Designing a minibinder for a DSBA-like thioredoxin domain

The starting design is a 72-residue minibinder that lays one of its strands along a loop of its target, a DSBA-like thioredoxin domain-containing protein from Flavobacteriaceae. All structures and binding changes here are computed predictions, unconfirmed by measurement.

Starting design: MIVILLPIKTKSEEKFEQADDELYELLESFGLLPPVKIHNVETVENYEIIVEGEVSEELVKKIKEIKEKYKD

Target: MKKHKVTYYYDALCGWCYGFSPVIEKIYHKYKDMIDFEVVSGGLFLGDRVGAINDIAPYIKAGAYKTVEERTGTKFGEKFINESLEHNTMVLNSLPPAIALCVVKENYPEKEMAFAAMLHKAIYVDGVNPDDIANFSNYAQKLDINLDDFNTKIRDPKYVKIAKEEFATVASDGVRGYPATLLKNGEDRILLSNGYVDFEVLDHKLNQLI

The two are predicted to dock like this:
């Protein structure tokens, strides 16, 4: 067990997390042999916040996705823009992608960070409707996850419970928004980032603290 | 009206943290978190805070006051 752990607080439906994904992935690949990493889903769109994208989050179509592009360099895909936003066909629901990530975290832990990023690609590049968890099976398969195993496990109610427990822990860790990264060493906790942060800045902070 | 409002920019980590805290407390006191969002952007050059969502003219004014208080 490594001395330090970075917990990445995110949501598959968080546009700024999508913009941050290249940064945190690069950090992961640089530090994965020195630090433990965990991705925790926060549950951005749950309960009465579930619904059609332009009904629940009209700010995205109004310009929020362009702001993410401008500040981060990450691009949203044409299927997302021209189909999901244009026709209001995507249903925002944070529970199904969180369940799918929990299956991968338990059974294929070496693929956890990659799968968290793949969920963003499914949603924000390919315009996949996140409300149907079965839509993520092909994306798991692209990471060499056994399709039959994945499809069986996403129906196991155990992972619904685990996902909901993750949603509940966010406030206890002092996280107020996404993306966020927290460095843990036993009971000691240091907030590394609250929001988007450039690779060079996050890299420097980690070098100073580990 | 959906507004991506009022980037607060500073080179000071202290001003950034104070502005973030004041914005959070302001928007929370109006019961607006959610649906209004505060997005922080940290680069090698500066800290930026972006407020996103529908806000009243009263709140726009208060957010501008925070921006003026913490600008470099």
């Amino acid at each position: 067990m490594k001395k330090h752990k970075v917990t990445y607080y995110y949501d598959a439906l968080c546009g700024w997390c999508y913009g941050f994904s290249p940064v945190i992935e690069k950090i992961y690949h640089k530090y994965k042999d020195m630090i433990d990493f965990e991705v925790v889903s926060g549950g951005l769109f749950l309960g009465d916040r579930v619904g059609a994208i332009n009904d629940i989050a009209p700010y995205i179509k109004a310009g929020a996705y362009k702001t993410v592009e401008e500040r981060t360099g990450t691009k949203f895909g044409e299927k997302f823009i021209n189909e999901s936003l244009e026709h209001n066909t995507m249903v925002l629901n944070s529970l199904p992608p969180a369940i799918a990530l929990c299956v991968v975290k338990e059974n294929y832990p070496e693929k956890e960070m990659a799968f968290a990023a793949m969920l963003h690609k499914a949603i924000y590049v390919d315009g996949v409707n996140p409300d149907d968890i079965a839509n993520f099976s092909n994306y798991a398969q692209k990471l060499d996850i056994n399709l039959d195993d994945f499809n069986t496990k996403i129906r196991d109610p155990k992972y619904v419970k685990i996902a909901k427990e993750e949603f509940a822990t966010v406030a206890s860790d002092g996280v107020r928004g996404y993306p966020a990264t927290l460095l843990k060493n036993g009971e000691d906790r240091i907030l590394l980032s609250n929001g988007y942060v450039d690779f060079e800045v996050l890299d420097h902070k980690l070098n100073q603290l580990i | 009206m959906i507004v991506i409002l009022l980037p607060i920019k500073t080179k000071s980590e202290e001003k950034f943290e104070q502005a973030d805290d004041e914005l959070y407390e302001l928007l929370e006191s109006f019961g607006l978190l959610p649906p209004v969002k505060i997005h922080n952007v940290e680069t090698v050059e500066n800290y930026e805070i972006i407020v996103e969502g529908e806000v009243s003219e009263e709140l726009v004014k208060k957010i501008k006051e925070i921006k003026e208080k913490y600008k470099d």

On the binder's second strand, Asn40 and Glu42 form backbone hydrogen bonds with the target loop carrying Tyr196 and Asp198. Binder His39, Val41 and Ile50 gather around target Trp16. From the binder's first helix, Asp21 and Tyr24 meet target Arg176, while binder Glu48 pairs with target Arg71.

1. Would Pro34Glu + Thr43Arg + Glu52Leu be a gain or a loss for binding? A large predicted loss. In the baseline, Pro34 rests against target Arg49, Thr43 against target Asp198, and Glu52 against target Tyr59 and Ala64. The new charges look complementary to their neighbours, but the variant has no reliable placement, so the cause is unclear.

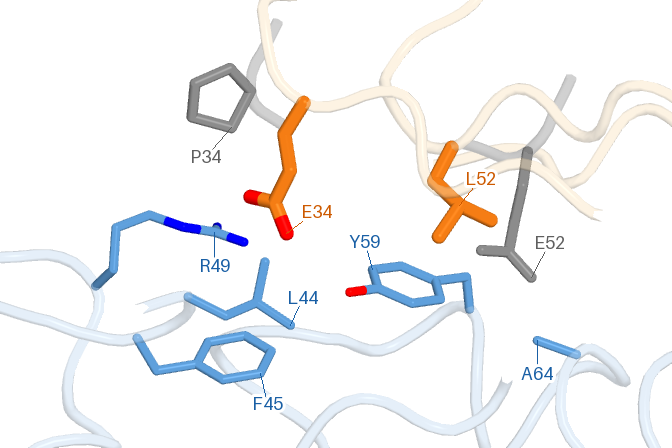
Pro34Glu and Glu52Leu are overlaid on the earlier pose near target Arg49, Tyr59 and Ala64, with old side chains gray, new ones orange and target residues blue. Only one of the repeated predictions is pictured each time, with dashes for its possible hydrogen bonds; a bond that most other predictions lack is treated as absent in the text.

2. Would Asp21Ile + Glu42Asp + Glu52Lys tighten or loosen the grip? Loosen it greatly, by prediction, leaving no dependable pose. Isoleucine cannot keep Asp21's salt bridge to target Arg176, and aspartate may fall short of target Val197, Val201 and Lys205, which Glu42 reaches. The charge reversal beside target Tyr59 could also contribute.

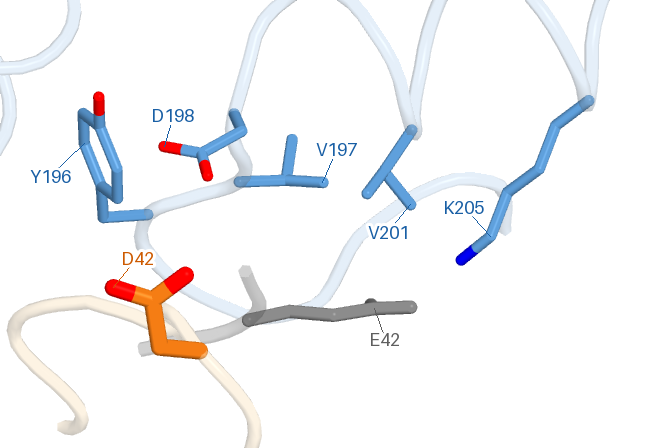
Glu42Asp is overlaid on the earlier pose near target Val197, Val201 and Lys205.

3. Is Val44Thr + Glu52Ser better, worse or a tie? Better, as modelled, and it becomes the baseline. Val44 has a backbone hydrogen bond to target Asp198 and leans on target Val201, whereas Thr44 only grazes them and target Glu200. Ser52 keeps target Tyr59 but gives up Ala64. These lighter contacts do not explain the gain.

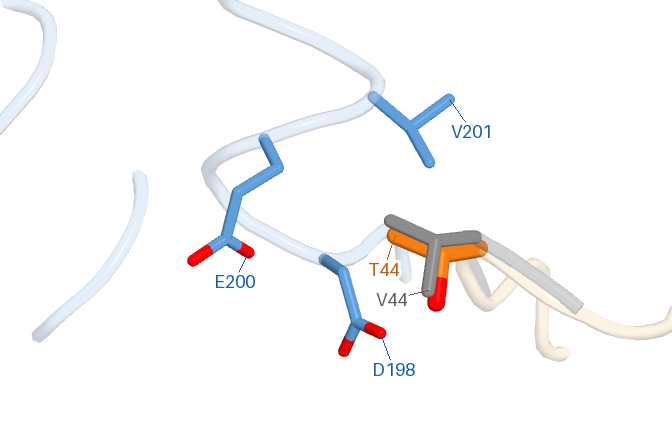
Val44Thr is shown with target Asp198, Glu200 and Val201.

4. Is binding enhanced by Ile4Val + Asp21Asn + Glu42Tyr? No, predicted binding is greatly diminished. Val4 preserves contact with target Gly63 and Ala64, and Tyr42 keeps the backbone pairing while adding a hydrogen bond to target Asn194. However, the salt bridges from positions 21 and 42 to target Arg176 and Lys205 vanish, suggesting that those charges matter. Binder Asp20 and Pro34 also lose contacts.

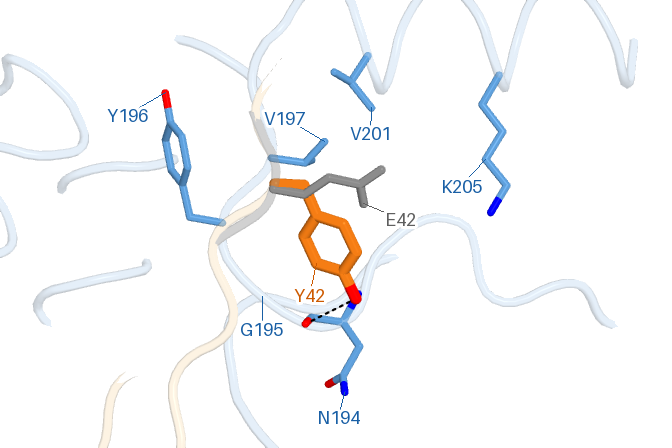
Glu42Tyr is shown with target Asn194, Val197 and Lys205.

5. Does Asp21Asn + Glu42Pro bind better or worse than the baseline? Far worse, in the prediction. Asn21 reduces the salt bridge with target Arg176 to a hydrogen bond. Proline has no backbone NH to donate, which probably explains why the pairing of position 42 with target Tyr196 and Asp198 disappears and the binder shifts.

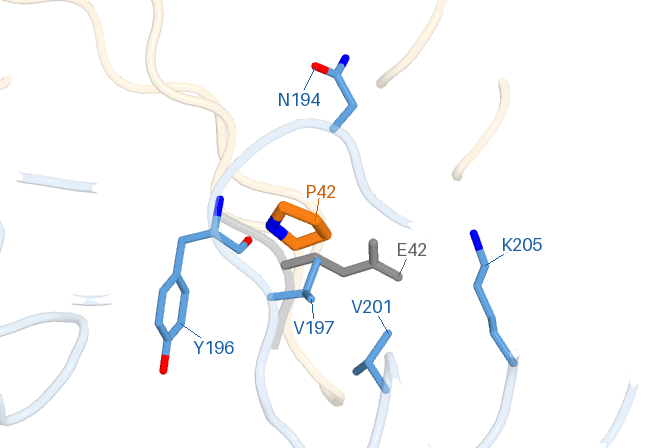
Glu42Pro is shown with target Tyr196, Val197 and Lys205.

6. Would Glu42Leu + Ser52Gln be a gain or a loss? A large computed loss. Gln52 still lies against target Tyr59. Leu42 retains the backbone pairing but loses target Val201 and the Lys205 salt bridge, and binder His39 loses its hydrogen bond to target Trp16. Backbone pairing alone seems insufficient at position 42.

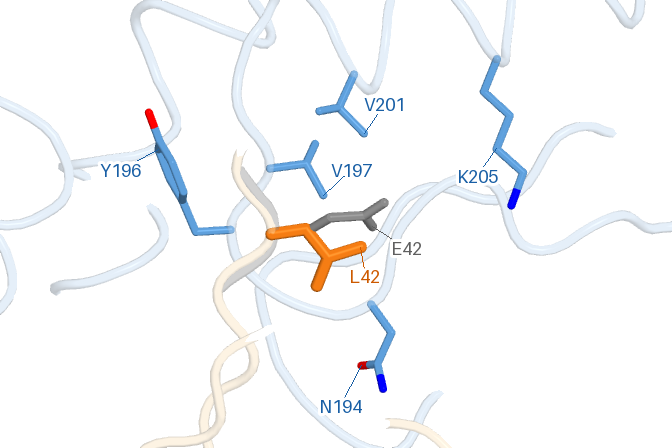
Glu42Leu is shown with target Val197, Val201 and Lys205.

7. Would Ile2Phe + Asn40Val tighten or loosen the grip? It is predicted to loosen it sharply. Phe2 loses Ile2's seat on target Pro58 and Tyr59. Val40 still pairs with target Tyr196, but its nonpolar side chain cannot hydrogen-bond to the backbone of target Asn194. Binder Asp21's salt bridge also breaks, and either substitution could be responsible.

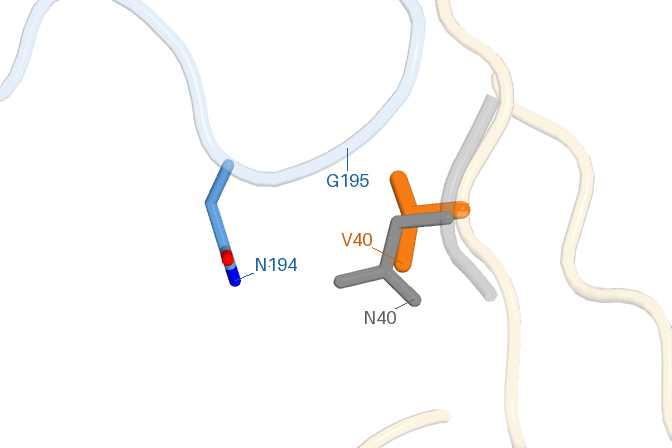
Asn40Val is shown with target Asn194 and Gly195.

8. Is Asn40Pro + Glu54Asn better, worse or a tie? Far worse, as modelled, with no trustworthy placement. Glu54 has no stable contact to lose, so proline is the likelier cause. It lacks both the side-chain amide and the backbone NH at a position that bonds to target Asn194 and Tyr196.

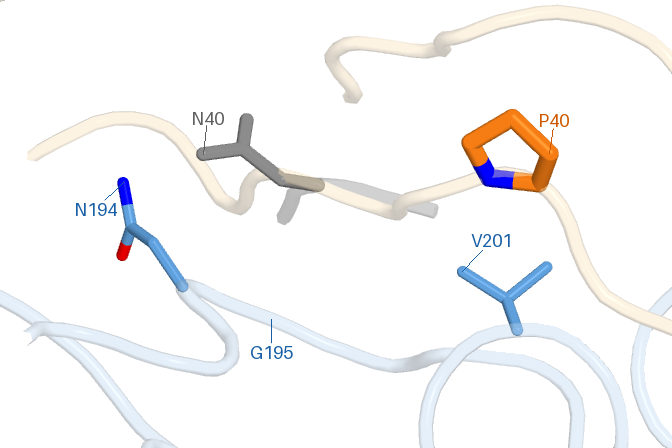
Asn40Pro is overlaid on the earlier pose near target Asn194, Gly195 and Val201.

9. Is binding enhanced by Glu42Asp + Ile50Val? No, it is expected to fall steeply. Val50 still meets target Trp16, but Asp42 holds none of Glu42's contacts, and binder Asn40 and Val41 lose contacts with target Asn194 and Tyr196. The charge is unchanged, so glutamate's extra reach, or its better fit to a strand, probably matters.

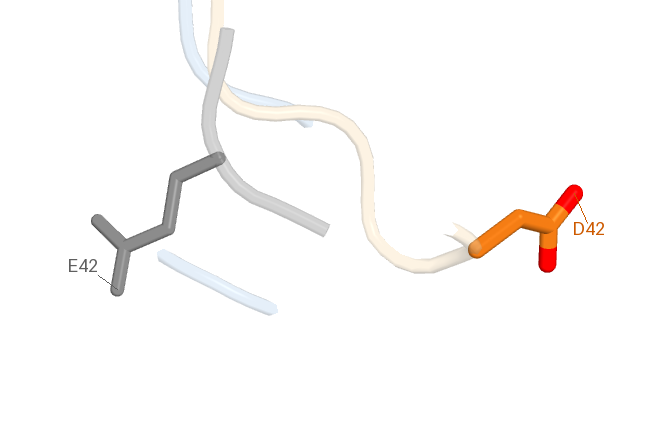
Glu42Asp is shown with the old binder overlaid on the new pose and no target residue close enough to draw.

10. Does Pro35Ala + His39Asn bind better or worse than the baseline? Better, by prediction, and both substitutions carry forward. Ala35, like proline, only brushes target Arg49 and Tyr59. Asn39 keeps histidine's hydrogen bond and packing with target Trp16. The smaller amide may fit the indole more comfortably, but the contacts show no clear reason.

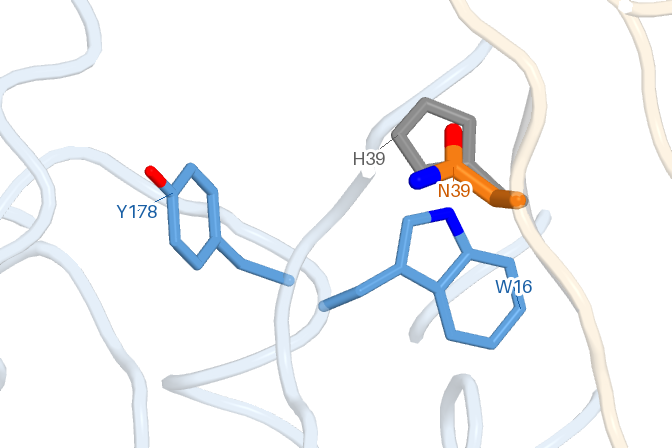
His39Asn is shown with target Trp16 and Tyr178.

11. Would Lys9Arg + Asn40Leu be a gain or a loss? Neither, as computed, so the baseline stays. Leu40 trades a hydrogen bond to target Asn194 for packing against it, keeping the backbone pairing. Arg9 brings a like charge near target Arg71. Binder Thr44 gains a backbone bond to target Asp198 while binder Asp20 and Val41 lose contacts, so the effects may cancel.

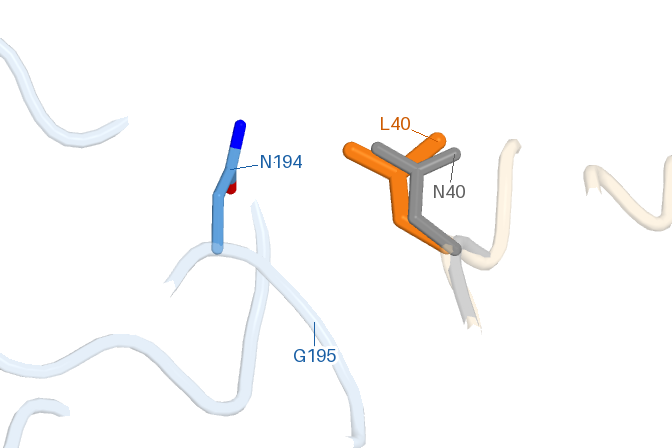
Asn40Leu is shown with target Asn194 and Gly195.

12. Would Lys9Arg + Ala35Pro tighten or loosen the grip? Loosen it greatly, in the model. Neither new residue holds a lasting contact, the binder shifts, and its Val41 leaves target Tyr196. Proline may restrict the loop, but losing Ala35's faint contacts hardly explains so large a drop.

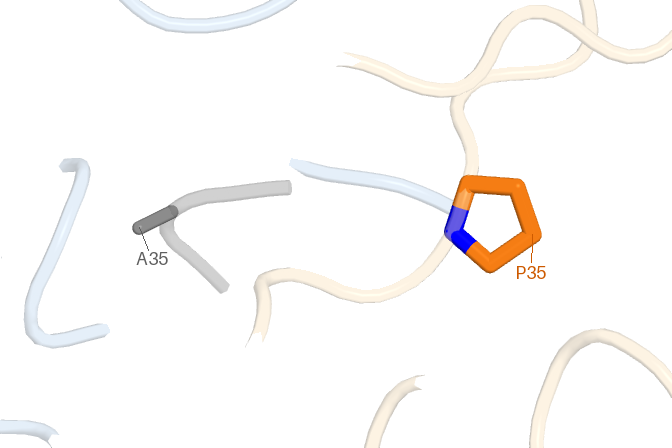
Ala35Pro is shown with the old binder overlaid on the new pose and no target residue close enough to draw.

13. Is Ile2Leu + Tyr24Leu + Pro34Glu better, worse or a tie? Far worse, by prediction, and its placement is uncertain. In the baseline, Ile2 sits on target Pro58 and Tyr59, Tyr24 lies against target Arg176, and Pro34 skims target Arg49. Losing an aromatic ring beside arginine is a plausible cost, though its effect is not isolated.

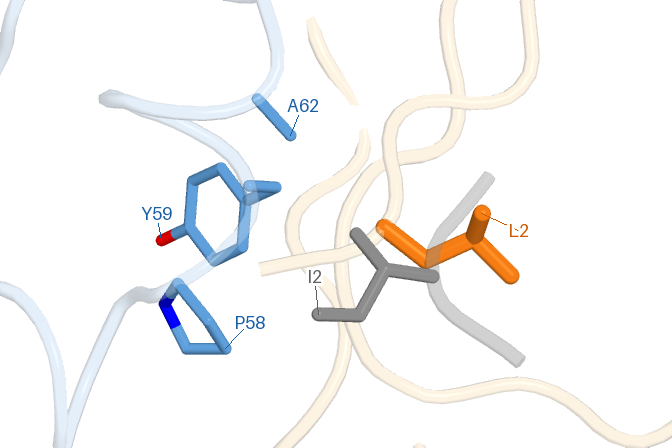
Ile2Leu is overlaid on the earlier pose near target Pro58, Tyr59 and Ala62.

14. Is binding enhanced by Ala35Pro + Lys37Gln? No, predicted binding is essentially unaltered, and the baseline stays. Gln37 keeps contact with target Tyr59 while removing a positive charge near target Arg49, against which Pro35 now rests. Proline is thus tolerated in this setting, perhaps offset by the reduced repulsion.

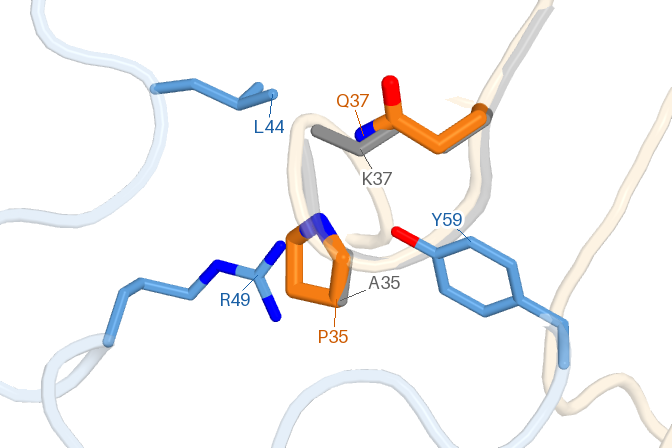
Lys37Gln and Ala35Pro are shown with target Leu44, Arg49 and Tyr59.

15. Does Asn39His + Asn40Leu bind better or worse than the baseline? Worse, as modelled. His39 makes the same kinds of contact with target Trp16, and Leu40 again lies against target Asn194. Since Leu40 is part of a tie in variant 11, the result hints that asparagine is preferable at position 39.

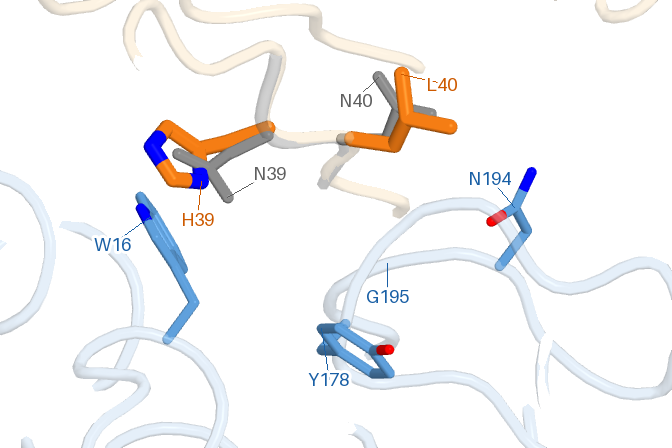
Asn40Leu and Asn39His are shown with target Trp16, Tyr178 and Asn194.

16. Would Lys37Gln + Asn40Leu + Asn46Phe be a gain or a loss? A predicted gain, and all three are kept. Gln37 removes the like charge near target Arg49, Leu40 rests on target Asn194, and binder Thr44 again gains its backbone bond. Position 46 has no stable target contact before or after. Gln37 and Leu40 each appear in a tie, so the gain may reflect their combination or an indirect effect of Phe46.

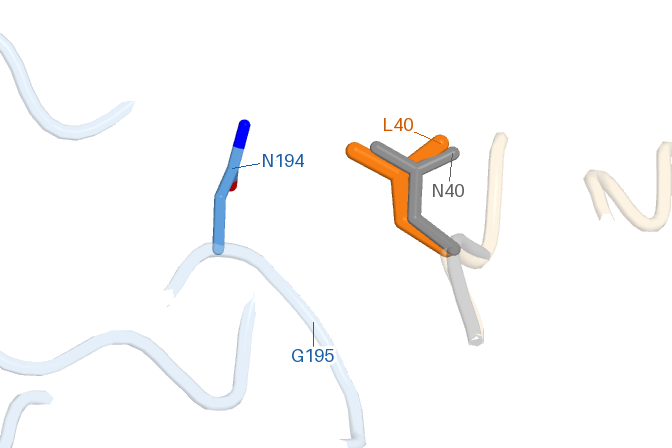
Asn40Leu is shown beside target Asn194 and Gly195.

Variant 16 is the best design and is predicted to bind far better than the start. It carries Pro35Ala + Lys37Gln + His39Asn + Asn40Leu + Val44Thr + Asn46Phe + Glu52Ser.

Final design: MIVILLPIKTKSEEKFEQADDELYELLESFGLLPAVQINLVETTEFYEIIVSGEVSEELVKKIKEIKEKYKD

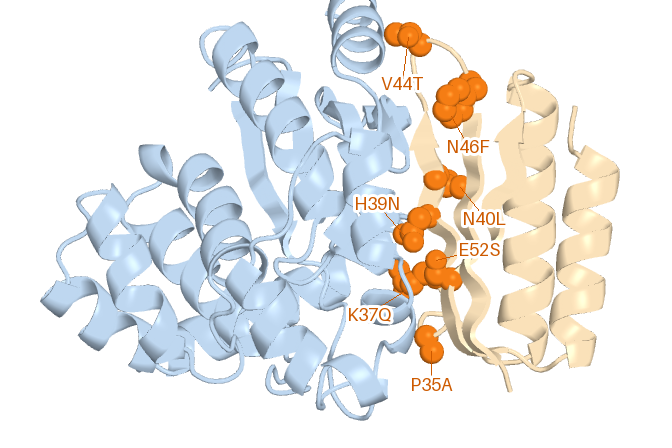
The final complex is shown with the target pale blue, the binder pale orange and side chains that differ from the start as orange spheres.

For this target, the predictions favor a binder strand whose positions 40 and 42 pair with the backbone of target Tyr196 and Asp198. Glutamate appears best at 42, probably for both length and charge, since every variant replacing it fares far worse, though always alongside other substitutions. Position 40 accepts asparagine or leucine beside target Asn194.

Around target Trp16, they favor a small hydrogen-bonding amide at binder position 39, with nonpolar Val41 and Ile50. Target Arg176 is met by the binder's acidic Asp20 and Asp21 and aromatic Tyr24, and target Arg71 by binder Glu48. Neutral, polar Gln37 and Ser52 suit target Tyr59. The binder's first strand supplies aliphatic side chains, Val3 and Leu5 in the final model, to the target patch from Pro58 to Ala64.

The predictions argue against proline in the pairing strand, shortening or neutralizing binder Glu42, and removing the partners of target Arg176.